A minibinder against a tetratricopeptide repeat-containing protein

The surface this binder covers, on a tetratricopeptide repeat-containing protein from Flavobacteriaceae, is formed by helices and a short loop. It mixes exposed aromatic rings with histidines and acidic side chains. All structures here are computer models, and every effect on binding is a prediction drawn from them, not a measurement.

Target sequence: MNREDFFESLDADNPPEDFAPALKVLWHDAQEDWEAAHDIAQDMPDNLGSWLHGYLHLKEGDRWNAAYWYRQANQPFPESGITAEFDRLLEYLLNT

Starting binder, 91 residues: SRFAGLFEVEEIRIRRADEADRDRPRFLPEIAEDDEGPVVDAYARDEEGLVVEVRVRPIPRDGEVDAEFVAAHATDYARRILRAVRRLLDQ

A model of the two together, with the target as the first chain:
Amino acid sequence: MNREDFFESLDADNPPEDFAPALKVLWHDAQEDWEAAHDIAQDMPDNLGSWLHGYLHLKEGDRWNAAYWYRQANQPFPESGITAEFDRLLEYLLNT
Amino acid sequence: SRFAGLFEVEEIRIRRADEADRDRPRFLPEIAEDDEGPVVDAYARDEEGLVVEVRVRPIPRDGEVDAEFVAAHATDYARRILRAVRRLLDQ
């Protein structure tokens, strides 16, 4: 799938069932449903889950927890703001 | 639960924020030690002045304590209590 397909999916009430968990995290995040996004990310055991988890904590201002999860993800702590980090995550997911 | 096996909860405090809380970050753990070993105090506050503080005792894995891992999860635990209590208050 591509970026356009992702954004078109936001018109529905639920994420497409065939989205991988990481894409569902970003789908709920784009709907401003932090709790739904966090519940999925928290249950992902890999570095990608840690990255999404850190991003969500950064978005809510929990900088200590965000810094911890970014270290676990082996990702640089973002300096360019939350919108740029969303774009970076989405491009990563769509290209893998 | 996703917290099972990571720590034992020793104390949960739920209170209103006071003037001292205004200068604290809204989410912050503290890794400390008492007479029984390592402890983590996790703090969470919402914008409407509800505060949740939890004290947890890390459970060692293979004889070791990863205090930062425990602190991250304890903060998340405090945040979940905060949101659950807020939800009840808004009914």

The binder meets the target through its second helix, a loop around position 27, and Arg2. Each variant mutates the binder and is compared with the baseline, the best design so far.

The first variant changes glutamate 68 to tryptophan. This helix residue lies against the target's Tyr68 and forms a salt bridge with its Arg71. Predicted affinity falls steeply. No reliable bound arrangement emerges, perhaps because a bulky, neutral ring crowds the site and gives up the charge pair.

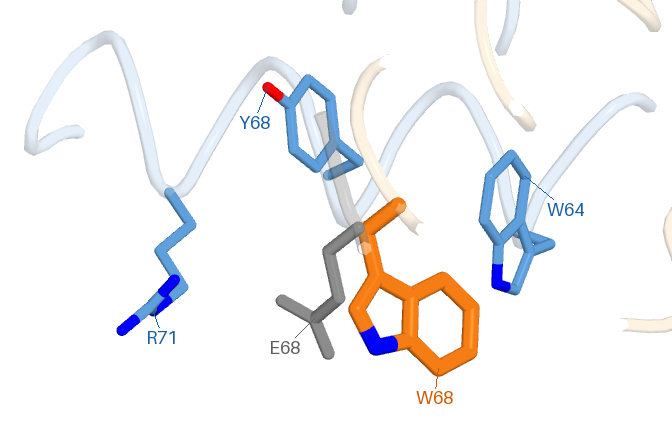
Glutamate 68 to tryptophan near Trp64, Tyr68 and Arg71, with the old side chain gray, the new one orange and target residues blue. In every panel, a dashed line is a polar contact in that particular model; the discussion ignores those that don't recur across predictions.

Arginine 26 to histidine alters a loop residue that only grazes the target's Glu60. The predicted effect is positive, and the variant becomes the baseline. His26 makes no lasting contact in this model, so the gain has no evident explanation.

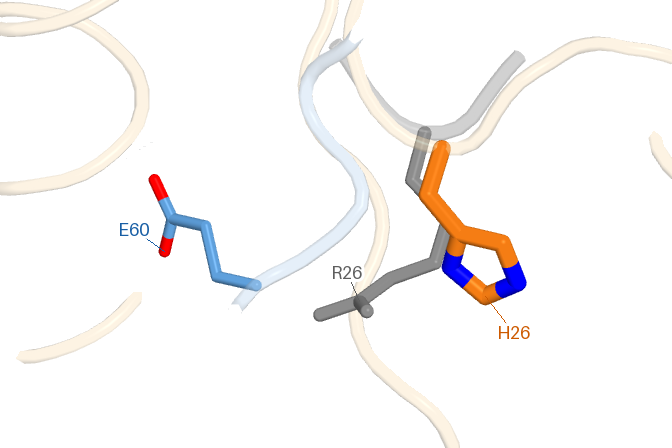
Arginine 26 to histidine beside the target's Glu60.

Alanine 67 to valine affects a position in the second helix with no consistent target contact. Predicted affinity rises, and the mutation is kept. Valine also stays clear of the target, so any benefit is presumably indirect.

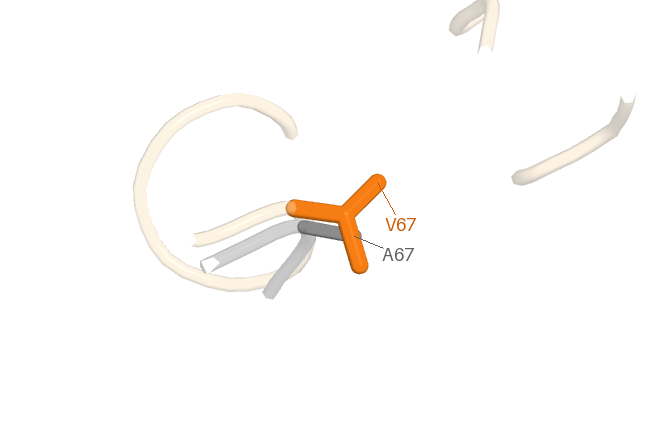
Alanine 67 to valine, with no target residue near enough to show.

Histidine 73 to arginine replaces a helix residue resting on the target's Trp69. Predicted affinity is essentially unchanged, and the baseline stands. Arg73 hydrogen-bonds to the target's Gln42 while the binder's Phe69 takes over against Trp69, apparently an even trade.

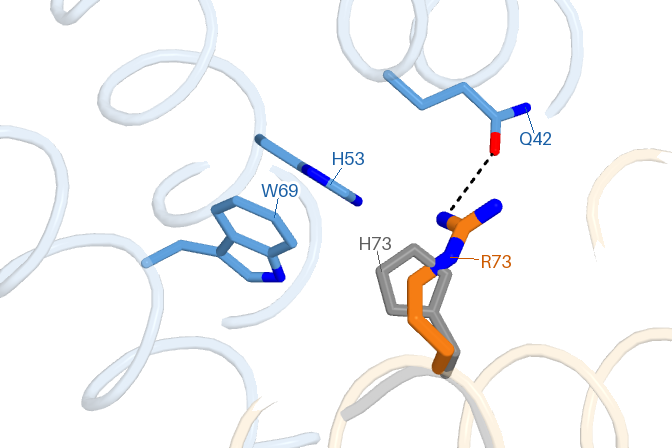
Histidine 73 to arginine with the target's Gln42, His53 and Trp69.

Leucine 28 to alanine shortens a loop side chain that leans on the target's Trp64. This is predicted to weaken binding greatly. The model finds no convincing placement for the binder, suggesting that a methyl group covers too little of the indole ring.

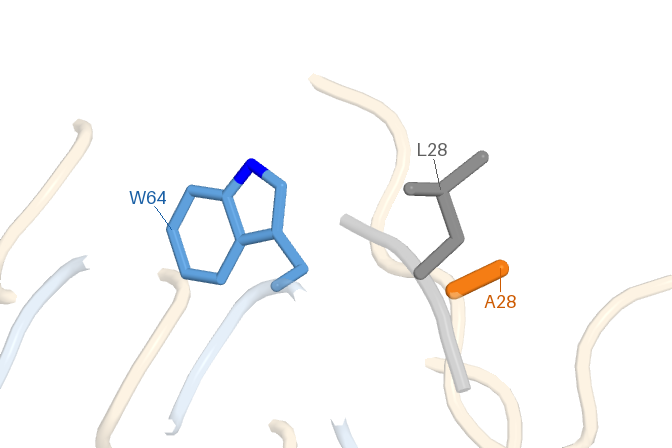
Leucine 28 to alanine beside the target's Trp64.

The next variant pairs arginine 2 to methionine with arginine 87 to aspartate. Arg2 hydrogen-bonds to the target's Gln42, lies against it and pairs with its Asp43, while Arg87 has no regular partner. The predicted effect is negative. Met2 keeps only the packing, Asp87 makes no contact, and the binder's Arg83 loses the target's Trp34 and Glu60. Removing positive charge near an acidic surface may be the cost, though the two mutations cannot be separated.

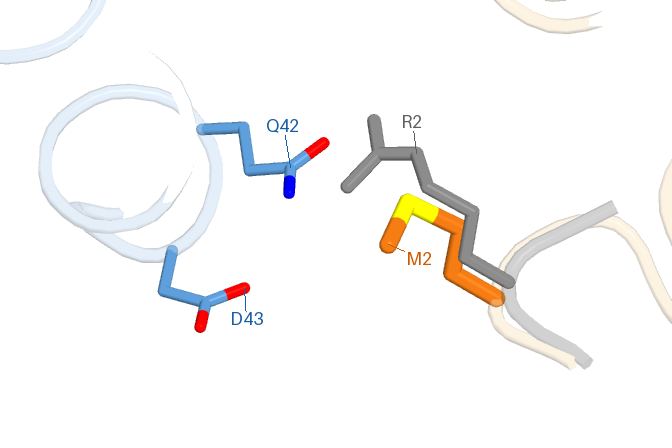
Arginine 2 to methionine with the target's Gln42 and Asp43.

Arginine 79 to tyrosine changes a helix residue that lies on the target's Trp34 and pairs with its Glu35. Predicted affinity drops sharply. Tyr79 still meets Trp34, and the binder's Asp76 and Arg80 gain polar contacts, but the salt bridge is gone and the binder's Leu28 leaves Trp64. In this setting the ring may be displacing the loop.

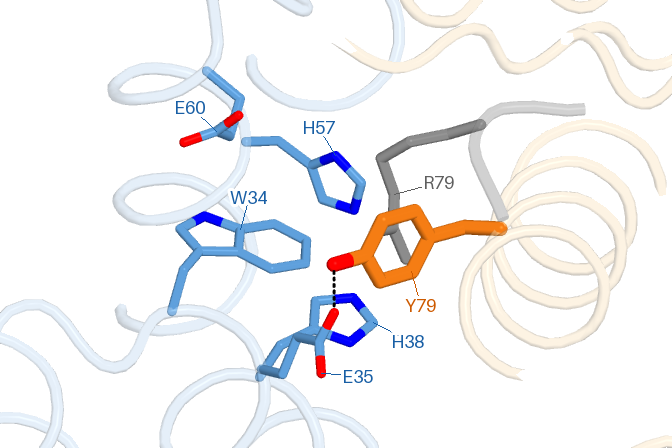
Arginine 79 to tyrosine among the target's Trp34, Glu35, His38, His57 and Glu60.

Phenylalanine 27 to tryptophan enlarges a loop residue set against the target's Glu60 and Asp62. The predicted effect is strongly negative. The binder's position becomes uncertain, possibly because the larger ring fits poorly against this acidic turn.

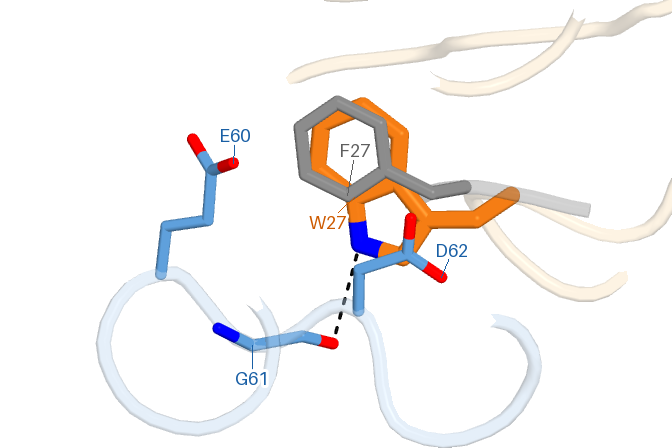
Phenylalanine 27 to tryptophan near the target's Glu60, Gly61 and Asp62.

Proline 29 to serine alters another loop residue touching the target's Trp64. Predicted affinity falls a long way, and no dependable complex is modelled. Proline probably both stiffens the loop and offers a nonpolar face to the indole, and serine does neither.

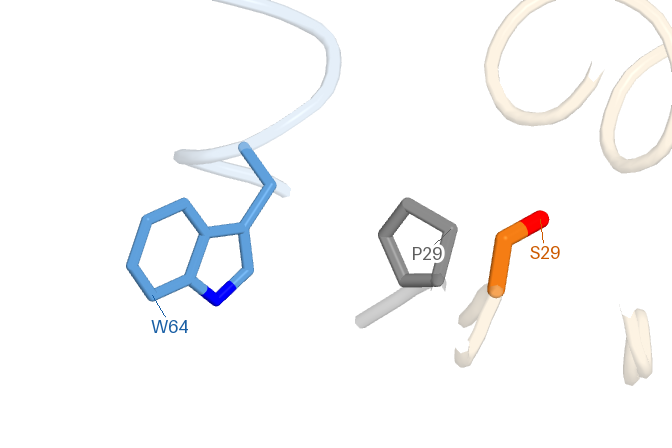
Proline 29 to serine beside the target's Trp64.

Histidine 73 to arginine returns, now with arginine 80 to glutamate. In the baseline, His73 touches the target's Trp69 and Arg80 hydrogen-bonds to its Gln42. The pair is predicted to strengthen binding, and both are carried forward. Arg73 now contacts Gln42 and Trp69, and the binder's Phe69 also reaches Trp69. Its Asp76 gains hydrogen bonds to the target's His38 and His53, while Arg2 loses the one to Gln42. Since Arg73 alone was neutral, Glu80 appears to make the difference, despite sitting near the like charge of the target's Asp39. It may leave Gln42 freer for Arg73.

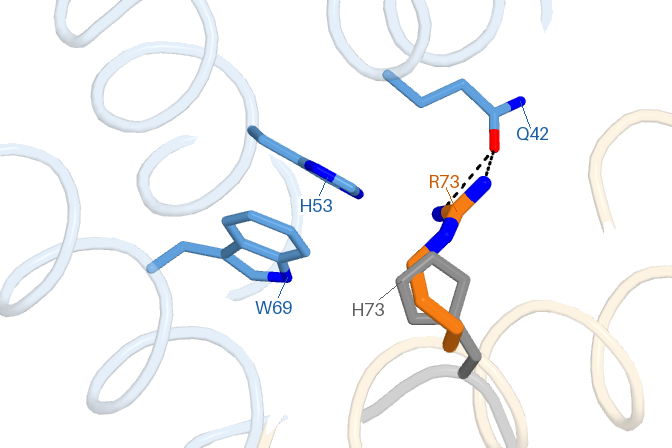
Histidine 73 to arginine with the target's Gln42, His53 and Trp69.

Arginine 79 to tyrosine is tried on this new baseline, where the arginine rests on the target's Trp34 and pairs with its Glu60 and Asp62. The mutation is predicted to weaken binding severely. No trustworthy arrangement results, and the two forfeited salt bridges are a plausible cause.

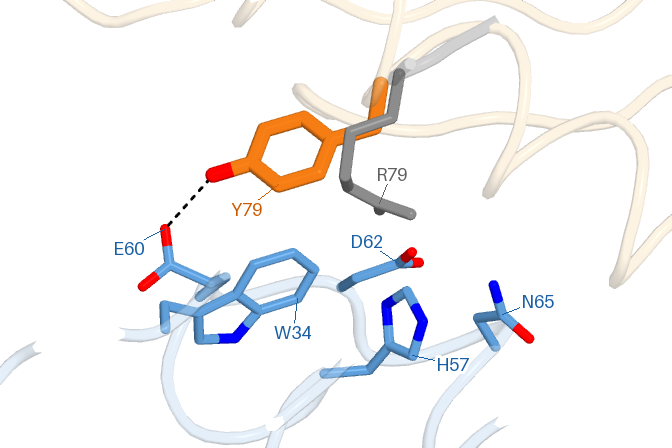
Arginine 79 to tyrosine among the target's Trp34, His57, Glu60, Asp62 and Asn65.

Arginine 2 to leucine replaces a side chain lying along the target's Gln42 and paired with its Asp43. Predicted affinity falls markedly. Leu2 has no stable contact, and the binder's Leu28 and Arg73 lose their hold on Trp64 and Gln42, respectively. As the methionine variant also suggests, the charge pair probably helps seat the binder.

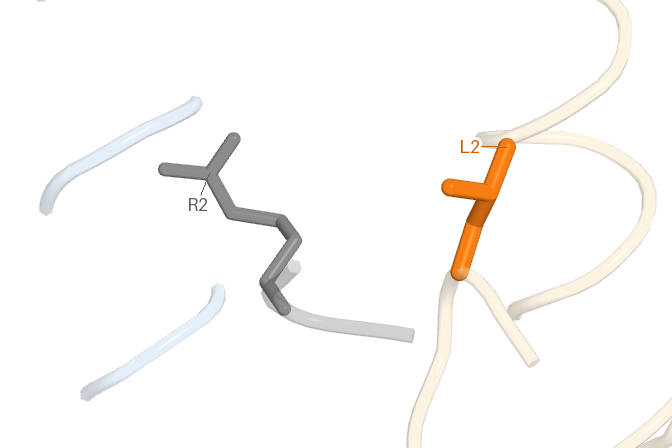
Arginine 2 to leucine, with the old binder overlaid on the new pose and no target residue close enough to show.

Another variant combines arginine 16 to leucine, phenylalanine 27 to asparagine and arginine 79 to tyrosine. Arg16, in the first strand, has no persistent target contact. Phe27 lies against the target's Glu60 and Asp62, and Arg79 pairs with both while touching Trp34. Predicted affinity rises, and all three mutations enter the baseline. Asn27 and Tyr79 each touch and hydrogen-bond to Asp62, Tyr79 also lies against the target's Trp34 and His57, and Leu16 stays off the interface. Tyrosine fared badly twice with Phe27 present, so the smaller asparagine may make room for it, but no single mutation can be credited.

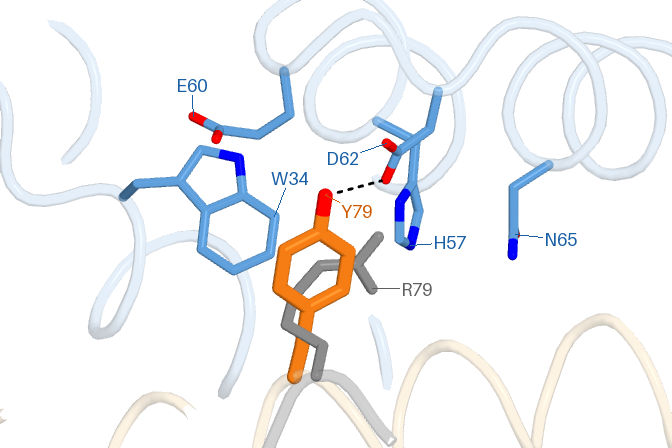
Arginine 79 to tyrosine with the target's Trp34, His57, Glu60, Asp62 and Asn65.

Proline 29 to glutamate comes next, together with glutamate 68 to proline and arginine 87 to lysine. Pro29 touches the target's Trp64, Glu68 meets its Tyr68 and Arg71, and Arg87 now pairs with its Glu35. The predicted effect is large and negative, with no well-defined complex. Positions 29 and 68 have each been sensitive alone, and proline can disrupt a helix, but the blame cannot be apportioned.

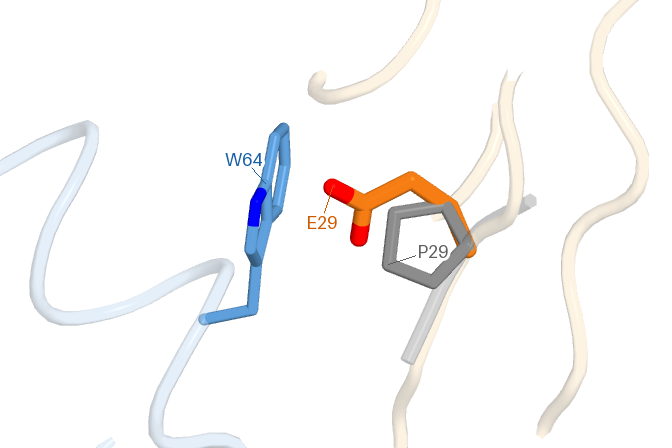
Proline 29 to glutamate beside the target's Trp64, with the variant overlaid on the earlier design's pose.

Alanine 72 to aspartate changes a small helix residue tucked against the target's Tyr68 and Trp69. Predicted affinity plunges. The binder cannot be placed with confidence, probably because a carboxylate is costly to bury against aromatic rings.

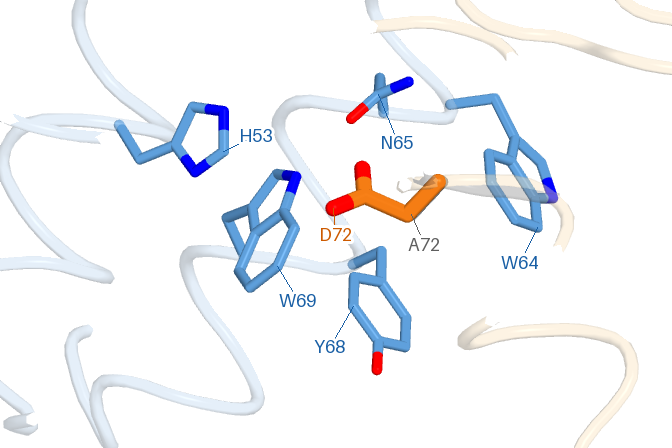
Alanine 72 to aspartate near the target's His53, Trp64, Asn65, Tyr68 and Trp69, overlaid on the earlier design's pose.

Histidine 26 to arginine is combined with arginine 73 to methionine. By now His26 hydrogen-bonds to the backbone of the target's Glu60 and touches its Gly61 and Asp62, while Arg73 engages its Gln42 and Trp69. Together they are predicted to weaken binding substantially. No credible docking remains. The variant undoes an earlier gain at position 26 and removes the hydrogen-bonding group at 73, and either could be responsible.

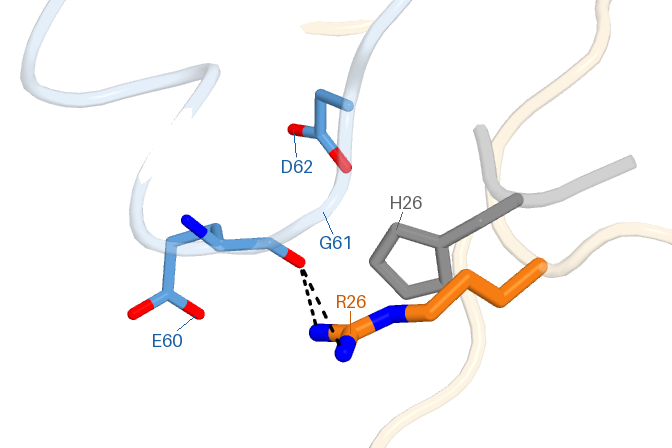
Histidine 26 to arginine near the target's Glu60, Gly61 and Asp62.

Aspartate 41 to threonine affects a residue in the third strand with no sustained target contact. The predicted effect is positive, and the mutation is retained. Thr41 makes no contact either. Threonine suits strands and removes a negative charge, but the interface itself offers no explanation.

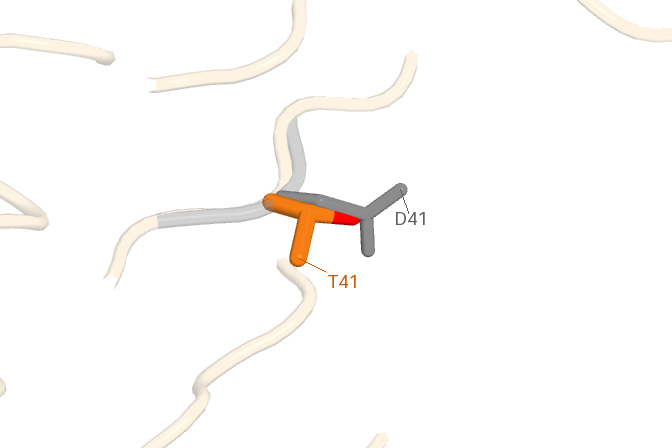
Aspartate 41 to threonine, with no target residue near enough to show.

That variant is the best design overall, with a confidently modelled interface and a predicted affinity far above the starting binder's. It carries Leu16, His26, Asn27, Thr41, Val67, Arg73, Tyr79 and Glu80.

Final binder: SRFAGLFEVEEIRIRLADEADRDRPHNLPEIAEDDEGPVVTAYARDEEGLVVEVRVRPIPRDGEVDVEFVAARATDYAYEILRAVRRLLDQ

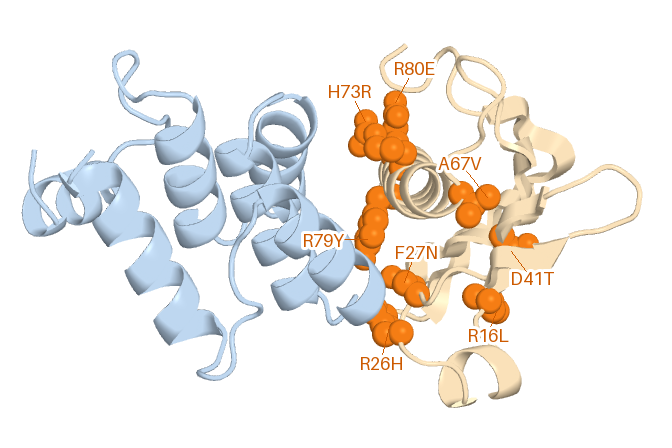
The final complex, with the target pale blue, the binder pale orange and side chains that differ from the start as orange spheres.

Against this target, the predictions favor close nonpolar cover for the aromatic rings. The binder's Leu28, Pro29 and Ala71 lie on Trp64, and its small Ala72 fits against Tyr68 and Trp69. Around them the models favor matched polar partners: binder Glu68 for the target's Arg71, Arg2 for Asp43, and Arg73 for Gln42. The binder's Asp76 also bonds to the target's His38, His53 and His57, and its Arg83 pairs with Glu35 and Asp39, though neither was mutated.

At the target's turn from Glu60 to Asp62, the predictions favor hydrogen bonding from the binder's His26, Asn27 and Tyr79, with the tyrosine helpful only in the company of Asn27 and Leu16. They disfavor tryptophan at binder positions 27 or 68, alanine at 28, loss of the proline at 29, a negative charge at 72 and an uncharged residue at 2.